Binder mutations against a DUF6950 domain-containing protein from Brevundimonas

Target sequence: MNIWDERVRVAQQCAARFIGKPLDFKQYDCVRQARYVMHLRKQSTGLLKGVKWGSEAGAYRAMRKLGFASLIDGVDAAGLLAIPFSMIRPADLVAMPGDDAFGCSIGVYLGDGYVSGYQDGADVGVSIKLAPDFVPLKVWMV

Starting minibinder sequence: ARREIEAYLERNPEARRRFEEVMEQARRMGIFDPYEPASLRQLGLNILRVIDPGGRLSDEEFELYKRGLVELVAEELRRAA

Predicted starting complex, target first:
């Protein structure tokens, strides 16, 4: 399997696991989705490493306990390479504008302008079609 | 389709500049496979988002330029190899 087919496969596995699942800070949230993709790509799984949570408030406290002001800081600390949005490929991480408490919502790029993540006002994982004028807060190579 | 995107870039200097920037970055990083069709299509889509940041292209123009970009990016990446 070439690297491109592997990235597509990882993105599809991520979608199969998280899309359609209710947001649940014990098992289905954006941090766990990002960790899952990092694991499948055999990258660091250091995103919020060493802390546990089971609620939104718990996740916020966990992030703050590690000294991070935002999830962007958390992903940077996990050692992934930041890249321009124009270099994005399937399985890469996208920091999407979102919750003020976390600074962003982390999504997984699926290819063809779609991201696996959580929409504003929806408590379930969805495939989000990115608007033509979409600007991410940050993108990382996985 | 290639002629149409080339004409678009000729009449839109800012879009041409952004196209060239993306191609230079893609060559430097070497992460797009110039012989993998899906890789070329994704890079072409990435370029479309940069050259038409306001989403002003019609659906017909978008699809036409997307097809033309696949050919153009393939040539540009293979030339650097």
């Amino acid at each position: 399997m070439n690297i491109w087919d592997e990235r597509v496969r990882v993105a599809q596995q991520c979608a199969a696991r998280f899309i359609g699942k209710p947001l649940d800070f014990k098992q289905y949230d954006c941090v766990r989705q990002a960790r899952y993709v990092m694991h499948l790509r055999k990258q660091s799984t250091g995103l919020l490493k060493g802390v546990k949570w089971g609620s939104e408030a718990g996740a916020y406290r966990a992030m703050r306990k590690l000294g991070f002001a935002s999830l962007i800081d958390g992903v940077d600390a996990a050692g992934l390479l930041a890249i321009p949005f124009s270099m994005i490929r399937p399985a890469d991480l996208v920091a999407m504008p979102g919750d003020d408490a976390f600074g962003c919502s982390i999504g997984v790029y699926l290819g063809d302008g779609y991201v696996s993540g959580y929409q504003d006002g929806a408590d379930v994982g969805v495939s989000i079609k990115l608007a033509p004028d979409f600007v991410p807060l940050k993108v990382w190579m996985v | 389709a290639r002629r149409e995107i080339e004409a678009y870039l000729e009449r839109n200097p800012e879009a041409r500049r952004r196209f060239e920037e993306v191609m230079e970055q893609a060559r430097r990083m070497g992460i797009f496979d110039p012989y993998e069709p899906a890789s070329l299509r994704q890079l072409g889509l990435n370029i479309l988002r940069v050259i038409d940041p306001g989403g002003r292209l019609s659906d017909e123009e978008f699809e036409l330029y997307k097809r033309g970009l696949v050919e153009l990016v393939a040539e540009e990446l293979r030339r650097a190899a």

All structures and binding effects described here come from computation, and none has been measured.

Step 1 introduces I31Q and F32L into the binder, and predicted binding is greatly reduced. Both sit in the loop between helices 2 and 3, where Ile31 touches target Met87, Arg89 and Met141, with a backbone hydrogen bond to Arg89, and Phe32 lies against target Trp4, Met87 and Arg89. The variant cannot be placed reliably, perhaps because a polar amide and a smaller, nonaromatic side chain cover this patch poorly. The starting sequence remains the working design.

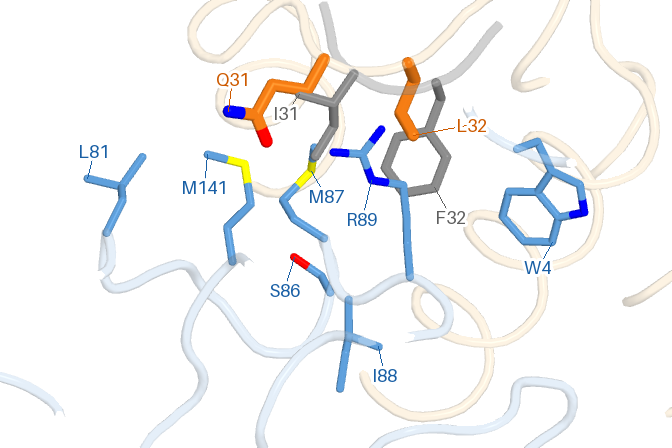
I31Q and F32L, with old side chains in gray, new ones in orange, and target residues including Trp4, Met87, Arg89 and Met141 in blue. Only one of the repeated predictions is pictured each time, with dashes for its possible hydrogen bonds; the text goes by what most predictions agree on, which may be fewer bonds.

Step 2, S39P with Q42H in helix 3, is predicted to bind far worse. Both positions still touch target Trp4, but His42 loses glutamine's hydrogen bonds to target Tyr109 and the Asp112 backbone. Binder Glu36 also leaves Trp4, and binder Arg49 loses its bond to the target's Leu130 backbone. Histidine may lack the reach, and proline may disturb the helix.

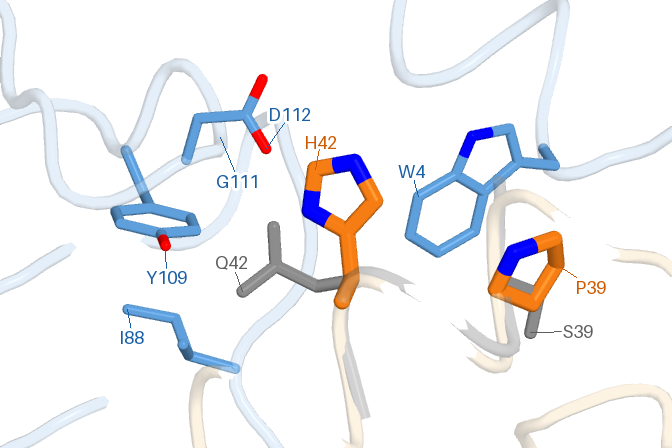
S39P and Q42H near target Trp4, Tyr109 and Asp112.

With Q25T and Q42E in step 3, the modelled interface improves. In helix 2, Thr25 keeps contact with target Met87 but gives up Pro84. Glu42 retains the Trp4 contact and the hydrogen bonds to target Tyr109 and the Asp112 backbone, and also reaches Gly111. Binder Arg49 trades its bonds to the target's Leu130 and Ala131 backbone for a bond to Tyr109. Glutamate, shaped like glutamine but a stronger acceptor, plausibly suits this site, though either mutation could be responsible. Both enter the working design.

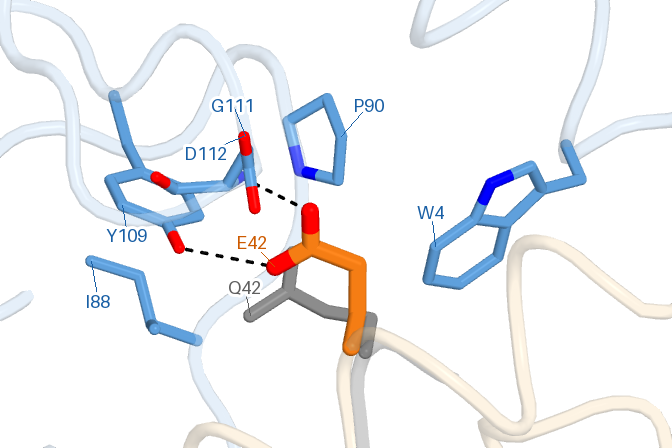
Q42E among target Trp4, Tyr109, Gly111 and Asp112.

Step 4 pairs F32Q with E42A, and the modelled interface deteriorates sharply, leaving no dependable binding geometry. Gln32 removes the ring that lies against target Trp4, Met87 and Arg89, while Ala42 cannot make glutamate's hydrogen bonds. Either loss could be costly, and neither mutation is kept.

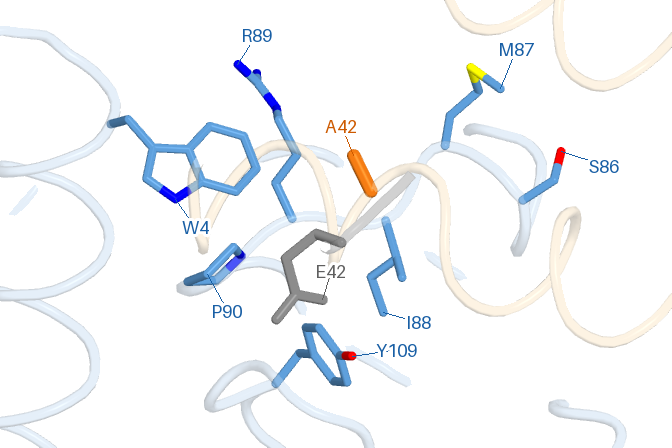
E42A overlaid on the earlier design's pose, with target Trp4, Ile88 and Tyr109.

In step 5, E36Q and R49E greatly reduce predicted binding. Glu36, in the binder's loop, hydrogen-bonds to target Asn2 and touches Trp4, while Arg49 in helix 3 meets target Phe85 and Tyr109. The new contacts are uncertain. Gln36 is a mild change in shape, but Glu49 reverses a charge near target Asp112 and might be repelled.

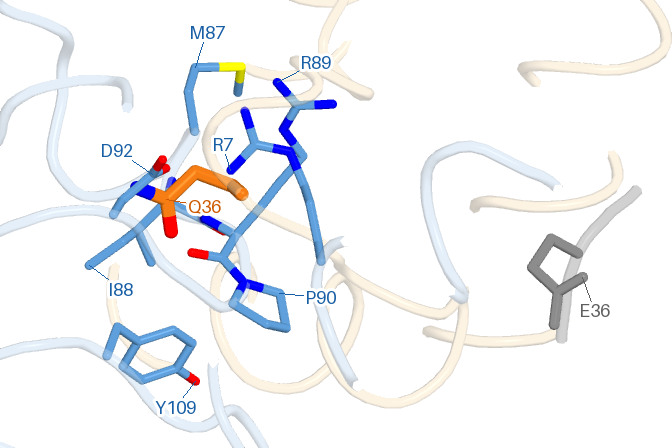
E36Q superimposed on the earlier pose, with target Arg7, Arg89 and Pro90.

Step 6 tries E36K and E42L, a variant predicted to bind much worse. It has no trustworthy placement on the target. Leucine cannot reproduce the hydrogen bonds of binder Glu42 to target Tyr109 and Asp112, and lysine reverses the charge of the side chain that bonds to target Asn2. Both may spoil polar pairings.

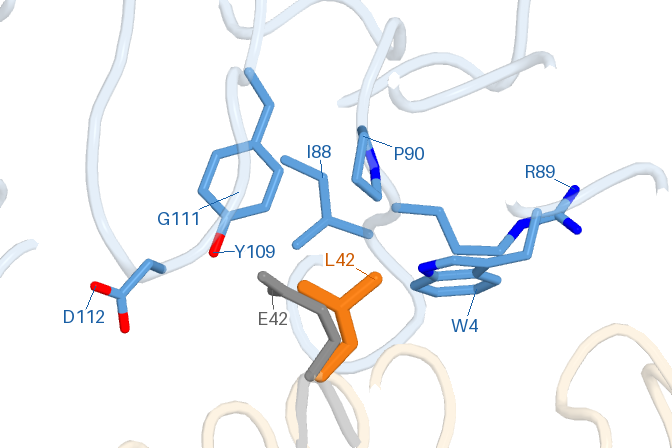
E42L laid over the earlier pose, beside target Trp4, Tyr109 and Asp112.

F32W and N46R make up step 7, and predicted binding is strongly reduced. Asn46, in binder helix 3, hydrogen-bonds to the backbone of target Ser86 and Ile88. A short amide suits such close pairing, and a long, charged arginine probably does not. Trp32 also enlarges the ring beside target Trp4, and the model is too uncertain to separate the effects.

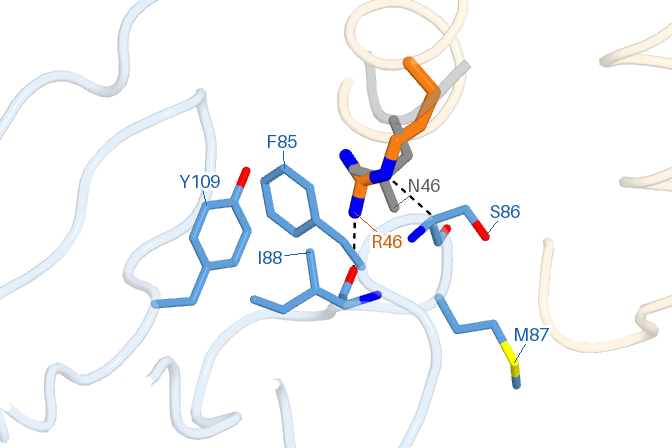
N46R beside target Ser86, Met87 and Ile88.

After E36S and R49S in step 8, the modelled interface deteriorates badly, with no convincing docked arrangement. Serine is probably too short to reach target Asn2 and Trp4 as Glu36 does, or target Phe85 and Tyr109 as Arg49 does. No charge is reversed here, so repulsion alone cannot explain both this result and step 5.

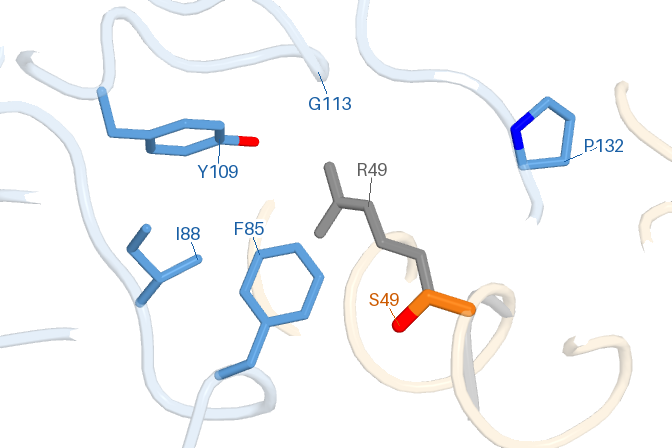
R49S placed on the earlier pose, with target Phe85, Tyr109 and Pro132.

Step 9, A38V plus S39R, is predicted to bind far worse. Binder Ala38 and Ser39 are small residues early in helix 3, both resting against target Trp4. Where their replacements would sit is unclear, but a branched valine and a long arginine may crowd the indole and hold the helix away.

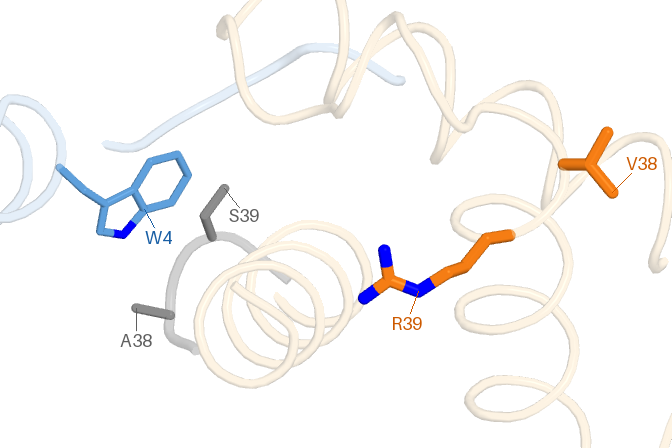
A38V and S39R overlaid on the earlier pose, next to target Trp4.

Step 10 combines E36A and S39P, and predicted binding is greatly reduced. Alanine lacks the carboxylate that bonds to target Asn2, and proline constrains the binder backbone beside target Trp4. The resulting complex is unreliable. Pro39 also appears in step 2, but never alone, so its share of the damage is unknown.

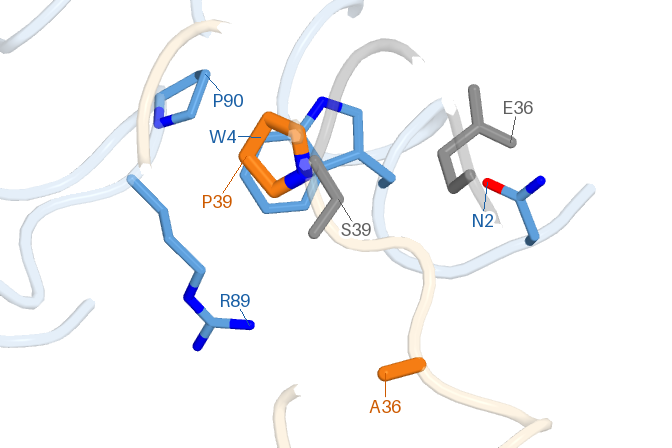
E36A and S39P superimposed on the earlier pose, with target Asn2 and Trp4.

Step 11 brings I31V and L45G, and predicted binding is improved. Val31 keeps the packing and backbone hydrogen bond with target Arg89 but no longer reaches Met141. Gly45, in helix 3, gives up leucine's contact with target Asp112. Meanwhile binder Val50 gains contact with target Ser86, and binder Arg49 loses its bond to Tyr109. Removing a greasy group from beside an aspartate may help, or may let the helix settle differently, but the contacts do not clearly explain the gain. Both mutations join the working design.

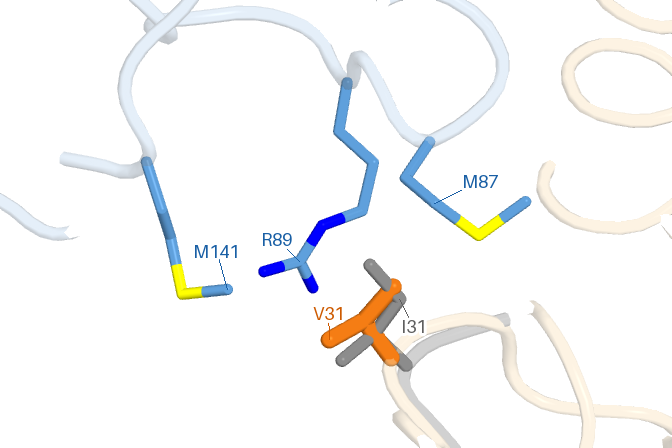
I31V with target Met87, Arg89 and Met141.

With F32N and N46F in step 12, the design is predicted to bind much worse and finds no credible position on the target. The swap puts a small amide where a ring covers target Trp4, Met87 and Arg89, and a ring where an amide bonds to the target's Ser86 and Ile88 backbone. Each site probably receives chemistry better suited to the other.

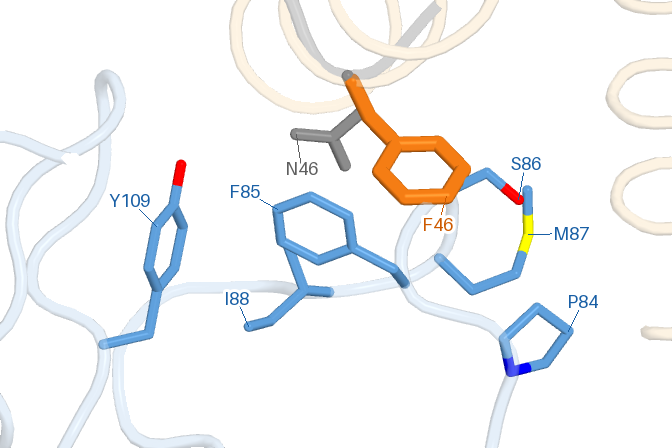
N46F laid over the earlier pose, near target Ser86, Met87 and Ile88.

In step 13, A38V and D52E make the modelled interface deteriorate severely, and the new contacts cannot be trusted. Ala38 lies against target Trp4, whereas Asp52, in the loop after helix 3, only grazes target Pro132. Together with step 9, this suggests there is little room for valine at 38, although that mutation is never tested alone.

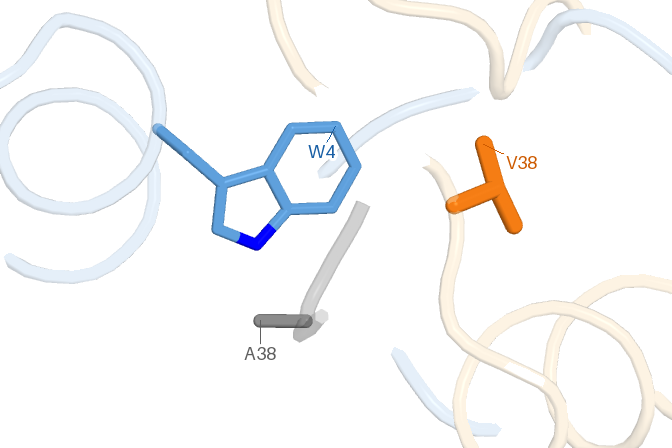
A38V placed on the earlier pose, beside target Trp4.

Step 14 tests A26Q and R49Y, and predicted binding is reduced. In helix 2, Gln26 touches target Met87 as alanine does. Arg49 by now only brushes target Tyr109, Asp112 and Gly113, while Tyr49 nestles against target Phe85, Leu130, Pro132 and Phe134 and hydrogen-bonds to the Leu130 backbone. Binder Val31 also gains contact with Met87. These additions do not explain the decline, though burying a polar glutamine against methionine might carry a cost. The pair is dropped.

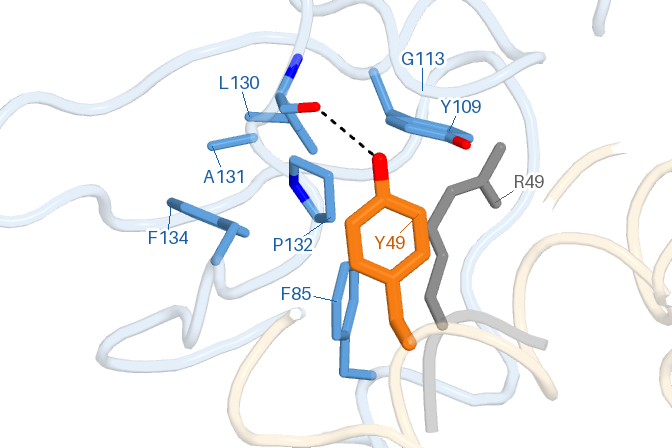
R49Y among target Phe85, Leu130, Pro132 and Phe134.

Step 15, F32W with S39A, is predicted to bind better. The partners stay the same: target Trp4, Met87 and Arg89 for Trp32, and target Trp4 for Ala39. A broader ring may cover its patch more fully, and a methyl group may suit the target's indole better than a hydroxyl does. Since Trp32 is tolerated here, N46R becomes the likelier cause of the loss in step 7, although the backgrounds differ. The working design takes both mutations.

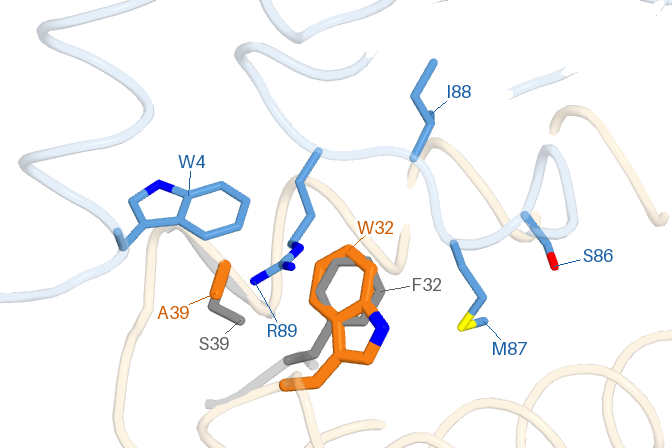
F32W and S39A with target Trp4, Met87 and Arg89.

A26F and P53K follow in step 16, and predicted binding is greatly reduced, with no well-defined complex. Binder Ala26 sits directly against target Met87, where a phenyl ring may not fit. Pro53 makes only glancing contact with target Asp133, but replacing it could loosen the loop after helix 3.

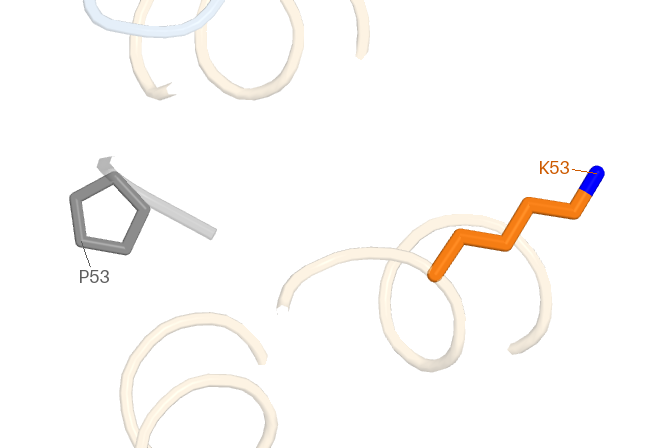
P53K overlaid on the earlier pose, with no target residue near enough to be drawn.

Step 17 makes V22W and M29L in helix 2, and the modelled interface deteriorates sharply. Val22 rests on target Ser86, and Met29 on target Ile83 and Met87. The variant's placement is doubtful, but tryptophan may be too bulky at 22, and branched leucine may follow this surface less well than flexible methionine. Neither is kept.

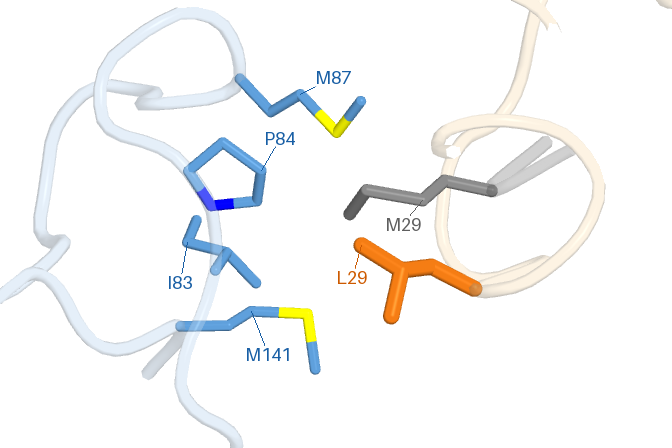
M29L near target Ile83, Pro84, Met87 and Met141.

The best design overall is the working design from step 15, which carries Q25T, I31V, F32W, S39A, Q42E and L45G. It is predicted to bind far better than the start, and its interface is modelled with confidence.

Final sequence: ARREIEAYLERNPEARRRFEEVMETARRMGVWDPYEPAALRELGGNILRVIDPGGRLSDEEFELYKRGLVELVAEELRRAA

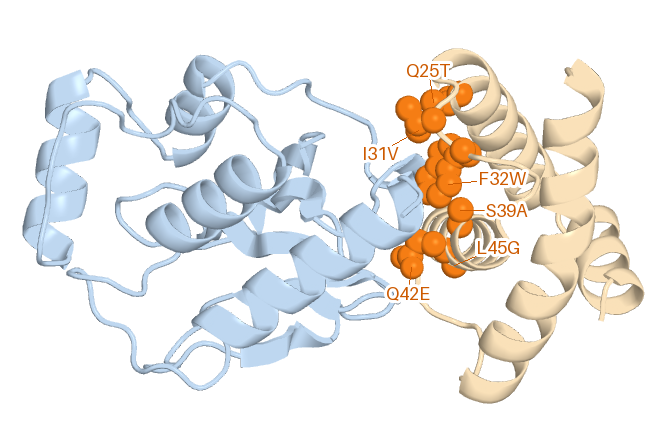
The whole final complex, with the target in pale blue, the binder in pale orange and the side chains that differ from the start as orange spheres.

The predictions favor a binder that fits closely around target Trp4 and the stretch from Ser86 to Arg89. That means a large aromatic at binder position 32 spanning Trp4, Met87 and Arg89, a branched hydrophobic residue at 31, and small residues at 38 and 39 against Trp4. On binder helix 2, compact Val22, Thr25 and Ala26 and flexible Met29 cover target Ile83, Ser86 and Met87.

The favored polar groups are binder Glu42 for target Tyr109 and the Asp112 backbone, binder Asn46 for the Ser86 and Ile88 backbone, and binder Glu36 for Asn2. The final model also has binder Val50 against target Ser86 and a salt bridge from Lys66, in binder helix 4, to target Asp112. Position 45 can do without a side chain.

The predictions disfavor variants that lose the ring at 32, add bulk at 22, 26, 38 or 39, put proline at 39, or disrupt the hydrogen bonds at 36, 42 or 46. Every variant replacing binder Arg49 also fares worse, even one that gains contacts. Because all mutations come in pairs, these preferences for individual positions remain inferences.